Engineer: The target is a bacteriocin-protection protein from Pedobacter, possibly just one domain of it.

Its sequence is: MDHALFKKLLVKPGHRLLLSHPPEDIQSILGAVPKTIELSYRDNHAYDTALAFVRFEEELSSCLETLSATLTPDTILWIAYPKKNSGITTDMNMMGPWDGVKKFNLSPCASVSINDVWTAIRLKPQDQIKPSGLANSSIKNNAYAEFIDIENKQVLLPKDLNKELEKHKEAYHFFMQLAWSHKKEYVLWILTAKQEKTRISRIQKMVELLIQKKKNPSDK

The starting design, a 64-residue minibinder, is: DMATFEELREMYYELAADPDPTLEDYQYLQSLMFEYMQNVDNPANNELFADFFARQEYFIEYHN

Folding the sequences together gives this model.
Amino acid sequence: MDHALFKKLLVKPGHRLLLSHPPEDIQSILGAVPKTIELSYRDNHAYDTALAFVRFEEELSSCLETLSATLTPDTILWIAYPKKNSGITTDMNMMGPWDGVKKFNLSPCASVSINDVWTAIRLKPQDQIKPSGLANSSIKNNAYAEFIDIENKQVLLPKDLNKELEKHKEAYHFFMQLAWSHKKEYVLWILTAKQEKTRISRIQKMVELLIQKKKNPSDK
Amino acid sequence: DMATFEELREMYYELAADPDPTLEDYQYLQSLMFEYMQNVDNPANNELFADFFARQEYFIEYHN
Repeated sequence: MDHALFKKLLVKPGHRLLLSHPPEDIQSILGAVPKTIELSYRDNHAYDTALAFVRFEEELSSCLETLSATLTPDTILWIAYPKKNSGITTDMNMMGPWDGVKKFNLSPCASVSINDVWTAIRLKPQDQIKPSGLANSSIKNNAYAEFIDIENKQVLLPKDLNKELEKHKEAYHFFMQLAWSHKKEYVLWILTAKQEKTRISRIQKMVELLIQKKKNPSDK
Repeated sequence: DMATFEELREMYYELAADPDPTLEDYQYLQSLMFEYMQNVDNPANNELFADFFARQEYFIEYHN
């Protein structure tokens, strides 16, 4: 239970975790620290993972200048900043100063929630973020192939979605007139829901959006 | 060139449909989403990005 945060931060047994400028409540944030993980508050010792707390872009820049001397290609670096509704004054956010970290040869590549107050974003050496097979034609044999036929550009509706659309003929008609890419987006949006409640909510919202003649699930 | 929102959306759905995704797949797509969000005047409180971030967090915690 108390290991969930360390798993999210990719901290493994035997790793040394550097805490840079931690808040006063750091012990509450971390909870019970596994005995196999060594904490450090000083960057003059070796570390495998760094978690640096910042509230402002200027603090981020200063932190990266300091840490740049000790970062290695294998170091895991997280920048923690306050969430919007945390009550902590900050100029950091998801859209924040991440272009500015490119001068350190770093790019943001992950975000995780630490708690109700702090979000962490991982910075990784830019040359280690390489294109994957995502735009690869071999993906046409995907996990949702029953419903998404990439080769023939066709969709088949899951039974629960089809049942709800049949109740709303205007929405159903508009959906059937959509281009392949839009049909695929809607159906994948339904199929990717991890929880039944989310799937049901997305189906209802899809009907509402289609009645409003919205071509994709992200339309407002 | 920066990816468009439509390209990011398609990449996410392709990743979501991948039966054997890797941490590197998530890291790559997230880096592109970060770049997009920094260069768009009306940054999305978009359900797509929120859904992806939650999916990556789950993947990191339970699958890597």

Where does it sit?

Analyst: Its three helices cover a site that includes the target's strand around C109 to S113, loops around M94 and P131, and helical residues such as K8 and W189. All structures here are computed, and every change in binding is a prediction rather than a measurement.

Engineer: Each candidate is compared with the incumbent, the best design so far. Take F34H, in the binder's second helix, where phenylalanine lies against target M94, P108, C109, A110 and I121.

Analyst: It is predicted to be harmful. The candidate cannot be placed reliably, so its contacts are unknown. Histidine is smaller and more polar, probably a poor match for this greasy patch.

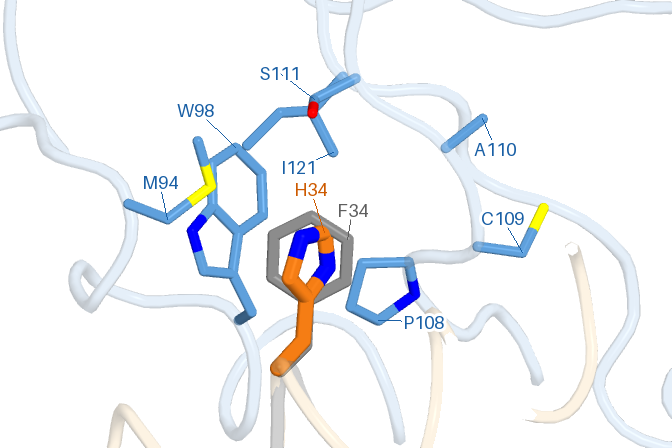
F34H overlaid on the incumbent's pose near target M94, P108 and I121, with the old side chain gray, the new one orange and target residues blue. These views use one predicted model apiece and draw its polar contacts as dashes; the text goes by what most predictions agree on, which may be fewer bonds.

Engineer: On the same helix, Q27 touches target C109 and hydrogen-bonds to K124. What about Q27D?

Analyst: A predicted loss, with no dependable pose. Aspartate could pair with lysine, but its shorter reach may be a handicap in this design.

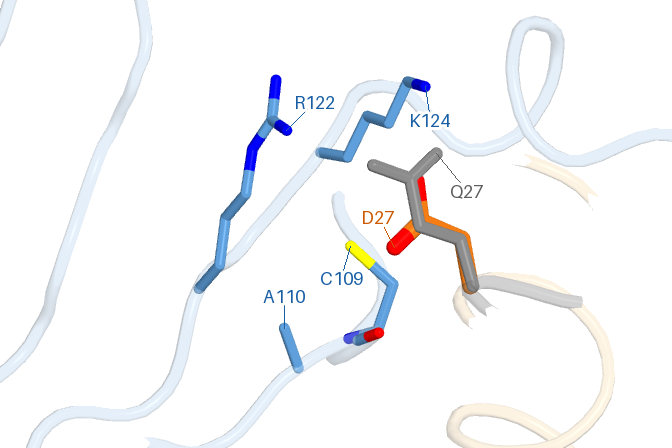
Q27D overlaid on the incumbent's pose, beside target C109 and K124.

Engineer: Y28M replaces the binder's tyrosine resting on target K130 and P131. How does it fare?

Analyst: The substitution is predicted to be harmful, and the binder's position becomes uncertain. Aromatic rings stack well against proline, which a flexible methionine may not reproduce.

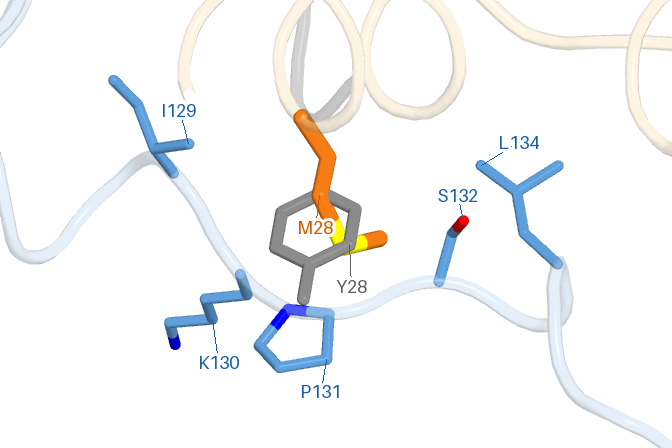
Y28M overlaid on the incumbent's pose, near target K130 and P131.

Engineer: What if F34Q puts an amide where the ring meets target M94, P108 and their neighbors?

Analyst: That is a predicted loss, without a trustworthy pose. Like histidine, glutamine presumably brings too much polarity and too little hydrophobic surface.

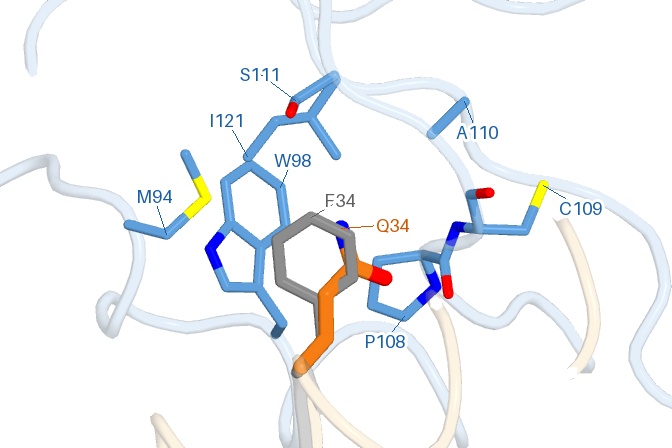
F34Q overlaid on the incumbent's pose, among target M94, P108 and I121.

Engineer: And Y28L, putting leucine in place of the ring against target K130 and P131?

Analyst: Leucine is predicted to be harmful, and leaves the pose unresolved. Together with methionine, it suggests that being hydrophobic is not enough here, and that a broad, flat face matters.

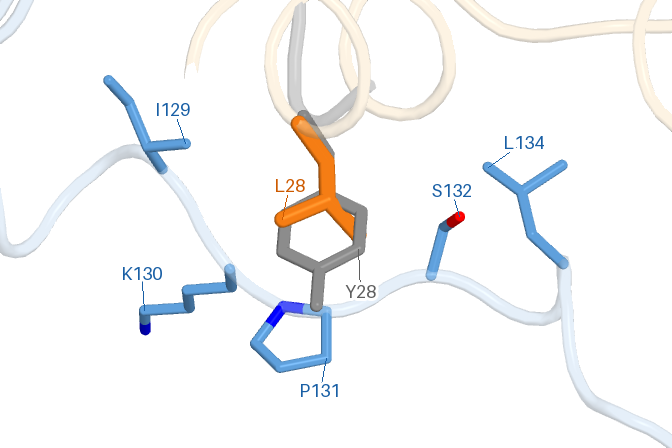
Y28L overlaid on the incumbent's pose, by target K130 and P131.

Engineer: In the binder's third helix, E57 touches target K8 and V112, forms a salt bridge with K8 and hydrogen-bonds to the S113 backbone. What does E57Q do?

Analyst: It gives a predicted loss, with no reliable placement. Glutamine keeps the length but drops the charge, so the missing salt bridge is a likely cause.

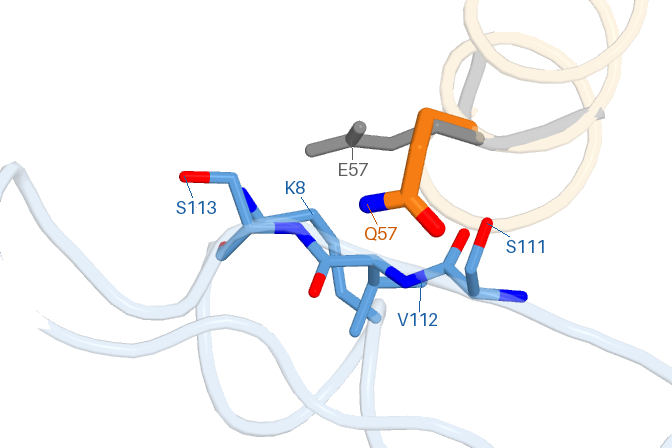
E57Q overlaid on the incumbent's pose, near target K8, V112 and S113.

Engineer: D25, early in the binder's second helix, touches and hydrogen-bonds to target S132. How about D25T?

Analyst: This is predicted to be harmful, and the arrangement is too uncertain to read. Threonine may not replace the carboxylate as a hydrogen-bond acceptor, and its branching is less favorable in a helix.

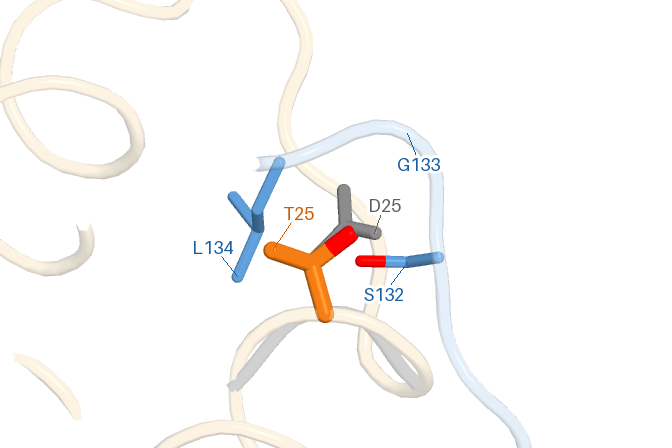
D25T overlaid on the incumbent's pose, beside target S132 and L134.

Engineer: I60L swaps isomers in the binder's third helix, where isoleucine leans on target K8 and L10. What happens?

Analyst: A large predicted gain, making this the incumbent. Leucine only brushes target K7, K8, L10, W78 and A110 through V112. Elsewhere, binder F34 gains contact with target W98, and binder R55 and Q56 hydrogen-bond to the target backbone at T192 and S111, respectively, while D25 lies less closely against S132. Leucine's own light contacts don't explain so large a change. It may suit the helix better and let the whole binder settle.

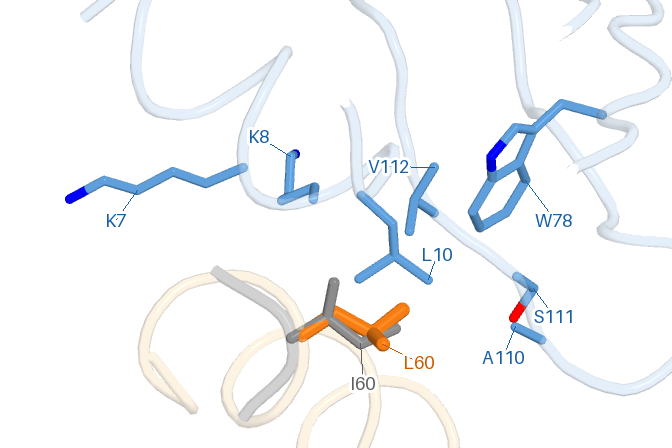
I60L among target K7, K8, L10, W78 and V112.

Engineer: With L60 in place, E57D shortens the acid that meets target K8, V112 and the S113 backbone. What is the result?

Analyst: The predicted loss is large. Aspartate keeps the K8 salt bridge and S113 hydrogen bond but loses V112, which binder L60 now touches. Charge alone seems insufficient, and glutamate's extra carbon probably supplies useful reach and packing.

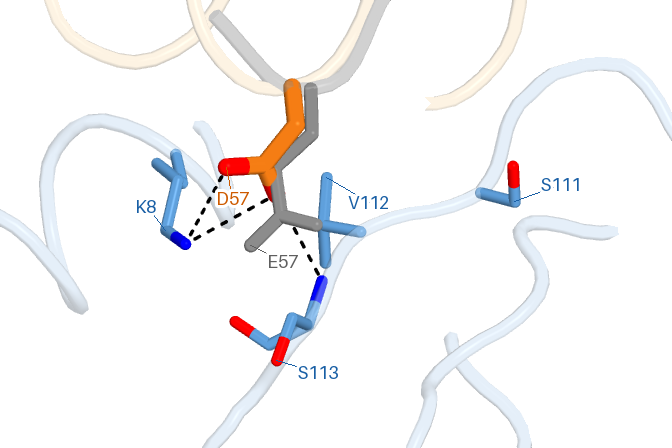
E57D beside target K8, V112 and S113.

Engineer: E47, also in the binder's third helix, forms a salt bridge with target R202. And E47D?

Analyst: It is predicted to be very harmful, and no credible pose emerges. The shorter acid may struggle to reach the arginine, though that cannot be checked without a pose.

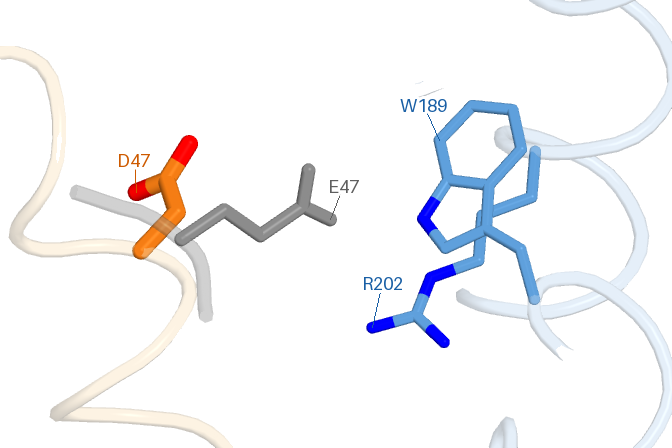
E47D overlaid on the incumbent's pose, near target W189 and R202.

Engineer: Q30, in the binder's second helix, touches target C109 and A110 and hydrogen-bonds to S111. What comes of Q30F?

Analyst: Phenylalanine is predicted to be helpful, and the new incumbent carries both F30 and L60. The ring lies along target P108, C109, A110 and S111. Binder Q38 moves from target W98 toward M95, and binder A17 loses a backbone hydrogen bond to target A143. Covering this largely nonpolar stretch probably outweighs the lost hydrogen bonds.

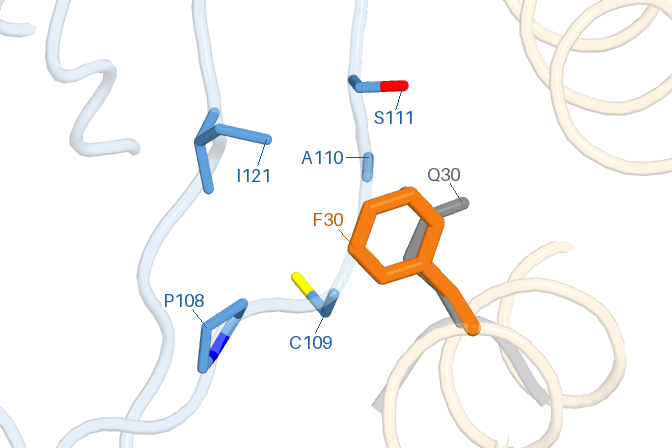
Q30F along target P108, C109, A110 and S111.

Engineer: E57W puts a large ring where the binder's glutamate engages target K8, V112 and S113. How does that compare?

Analyst: It brings a large predicted loss. Tryptophan merely grazes V112, and the salt bridge and backbone hydrogen bond disappear. Binder L60 and E61 also lose contact with target K8 and A4, respectively. All the replacements here suggest a need for both negative charge and glutamate's length.

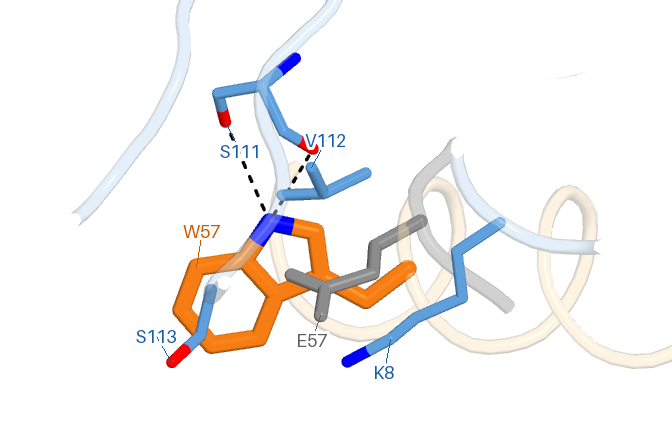
E57W near target K8, V112 and S113.

Engineer: Q27D returns, now alongside F30 and L60. The glutamine still touches target C109 and hydrogen-bonds to K124. What happens here?

Analyst: This time it is predicted to be harmless, but no better, so Q27 stays. Aspartate keeps the C109 contact and forms a salt bridge with K124. Since the same substitution is a predicted loss in the starting design, the improved interface may be better able to accommodate a shorter side chain.

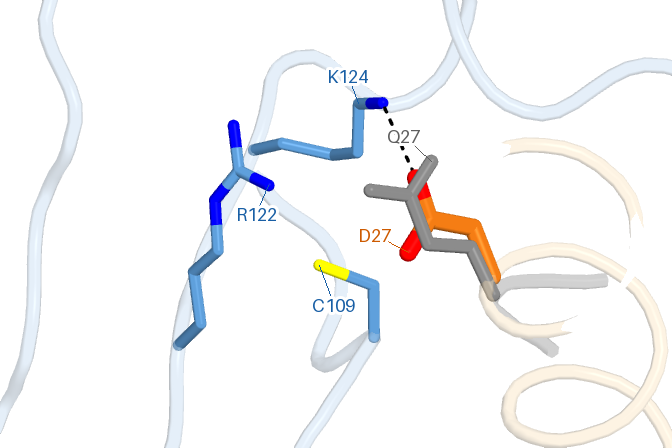
Q27D beside target C109, R122 and K124.

Engineer: Y28W enlarges the binder's ring on target K130 and P131. What is the outcome?

Analyst: There is no clear predicted change, and the incumbent stands. Tryptophan keeps both contacts and extends to target S132 and L134. That fits a preference for an aromatic face, with no evident reward for extra area, although methionine and leucine are assessed only in the starting design.

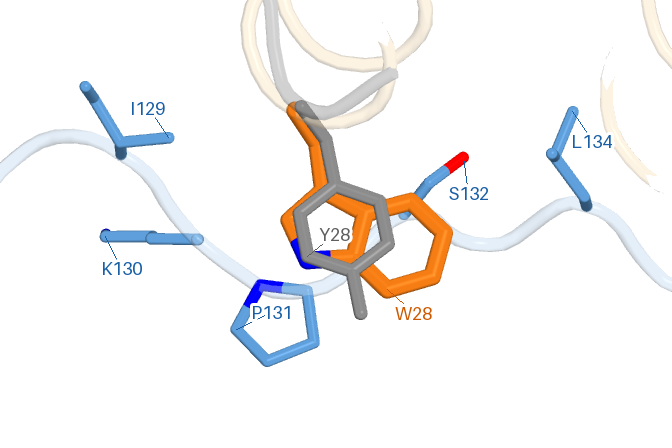
Y28W against target K130, P131, S132 and L134.

Engineer: In the binder's first helix, A16 touches target T192. What does A16K do?

Analyst: It is predicted to be harmless, with no gain to carry forward. Lysine finds no lasting partner, and the binder shifts. Its D1 and T4 reach target K184, while its Y13 and E14 lose target L188 and I139. The new contacts may offset the lost ones.

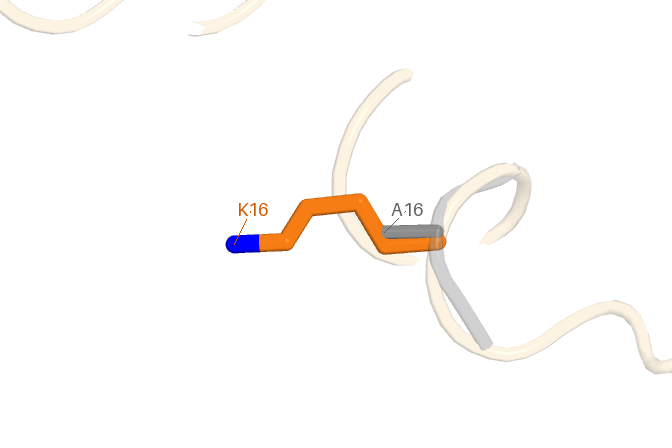
A16K with the old binder overlaid on the new pose, and no target residue near enough to draw.

Engineer: Binder F34 now rests on target M94, W98 and P108. What about adding a hydroxyl with F34Y?

Analyst: Predicted binding is about level, so F34 remains. Tyrosine keeps W98 and P108 and trades M94 for M95, while contacts around the first helix reshuffle. Unlike histidine and glutamine, it preserves the benzene ring, which probably explains the tolerance, though the improved background may contribute.

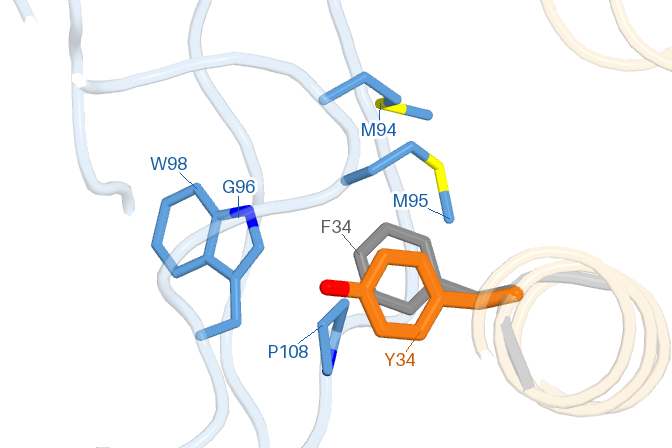
F34Y with the old binder overlaid on the new pose, near target M94, M95, W98 and P108.

Engineer: Which design is best overall?

Analyst: The one carrying Q30F and I60L, a large predicted gain over the start, with a confidently modelled interface.

Its sequence is: DMATFEELREMYYELAADPDPTLEDYQYLFSLMFEYMQNVDNPANNELFADFFARQEYFLEYHN

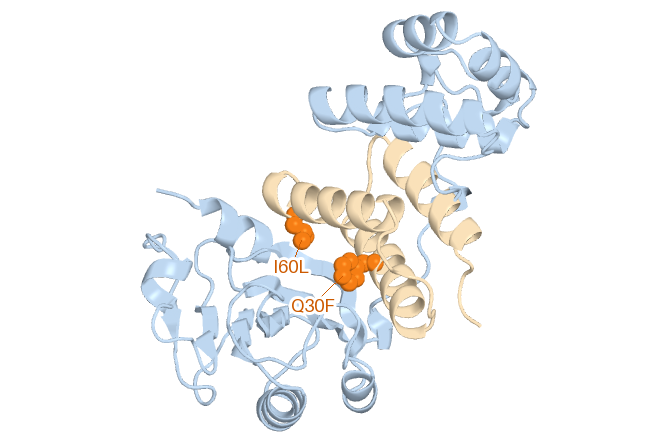
The final complex, with the target pale blue, the binder pale orange and the substituted side chains F30 and L60 as orange spheres.

Engineer: So what does this target want from a binder?

Analyst: The predictions favor aromatic rings along the binder's second helix: phenylalanine at 30 over target P108 to S111, phenylalanine or tyrosine at 34 by W98 and P108, and tyrosine or tryptophan at 28 against K130 and P131. On the third helix, they favor leucine over isoleucine at 60, near target K8 and L10, and glutamates at 47 and 57 to reach target R202 and K8.

They also favor aspartate over threonine at 25, facing target S132. Position 27 accepts glutamine or, in the improved design, aspartate opposite target K124, and position 16 tolerates lysine with a shifted pose. What they suggest avoiding is histidine or glutamine at 34, aliphatic replacements at 28, shortening either glutamate, and removing the charge at 57.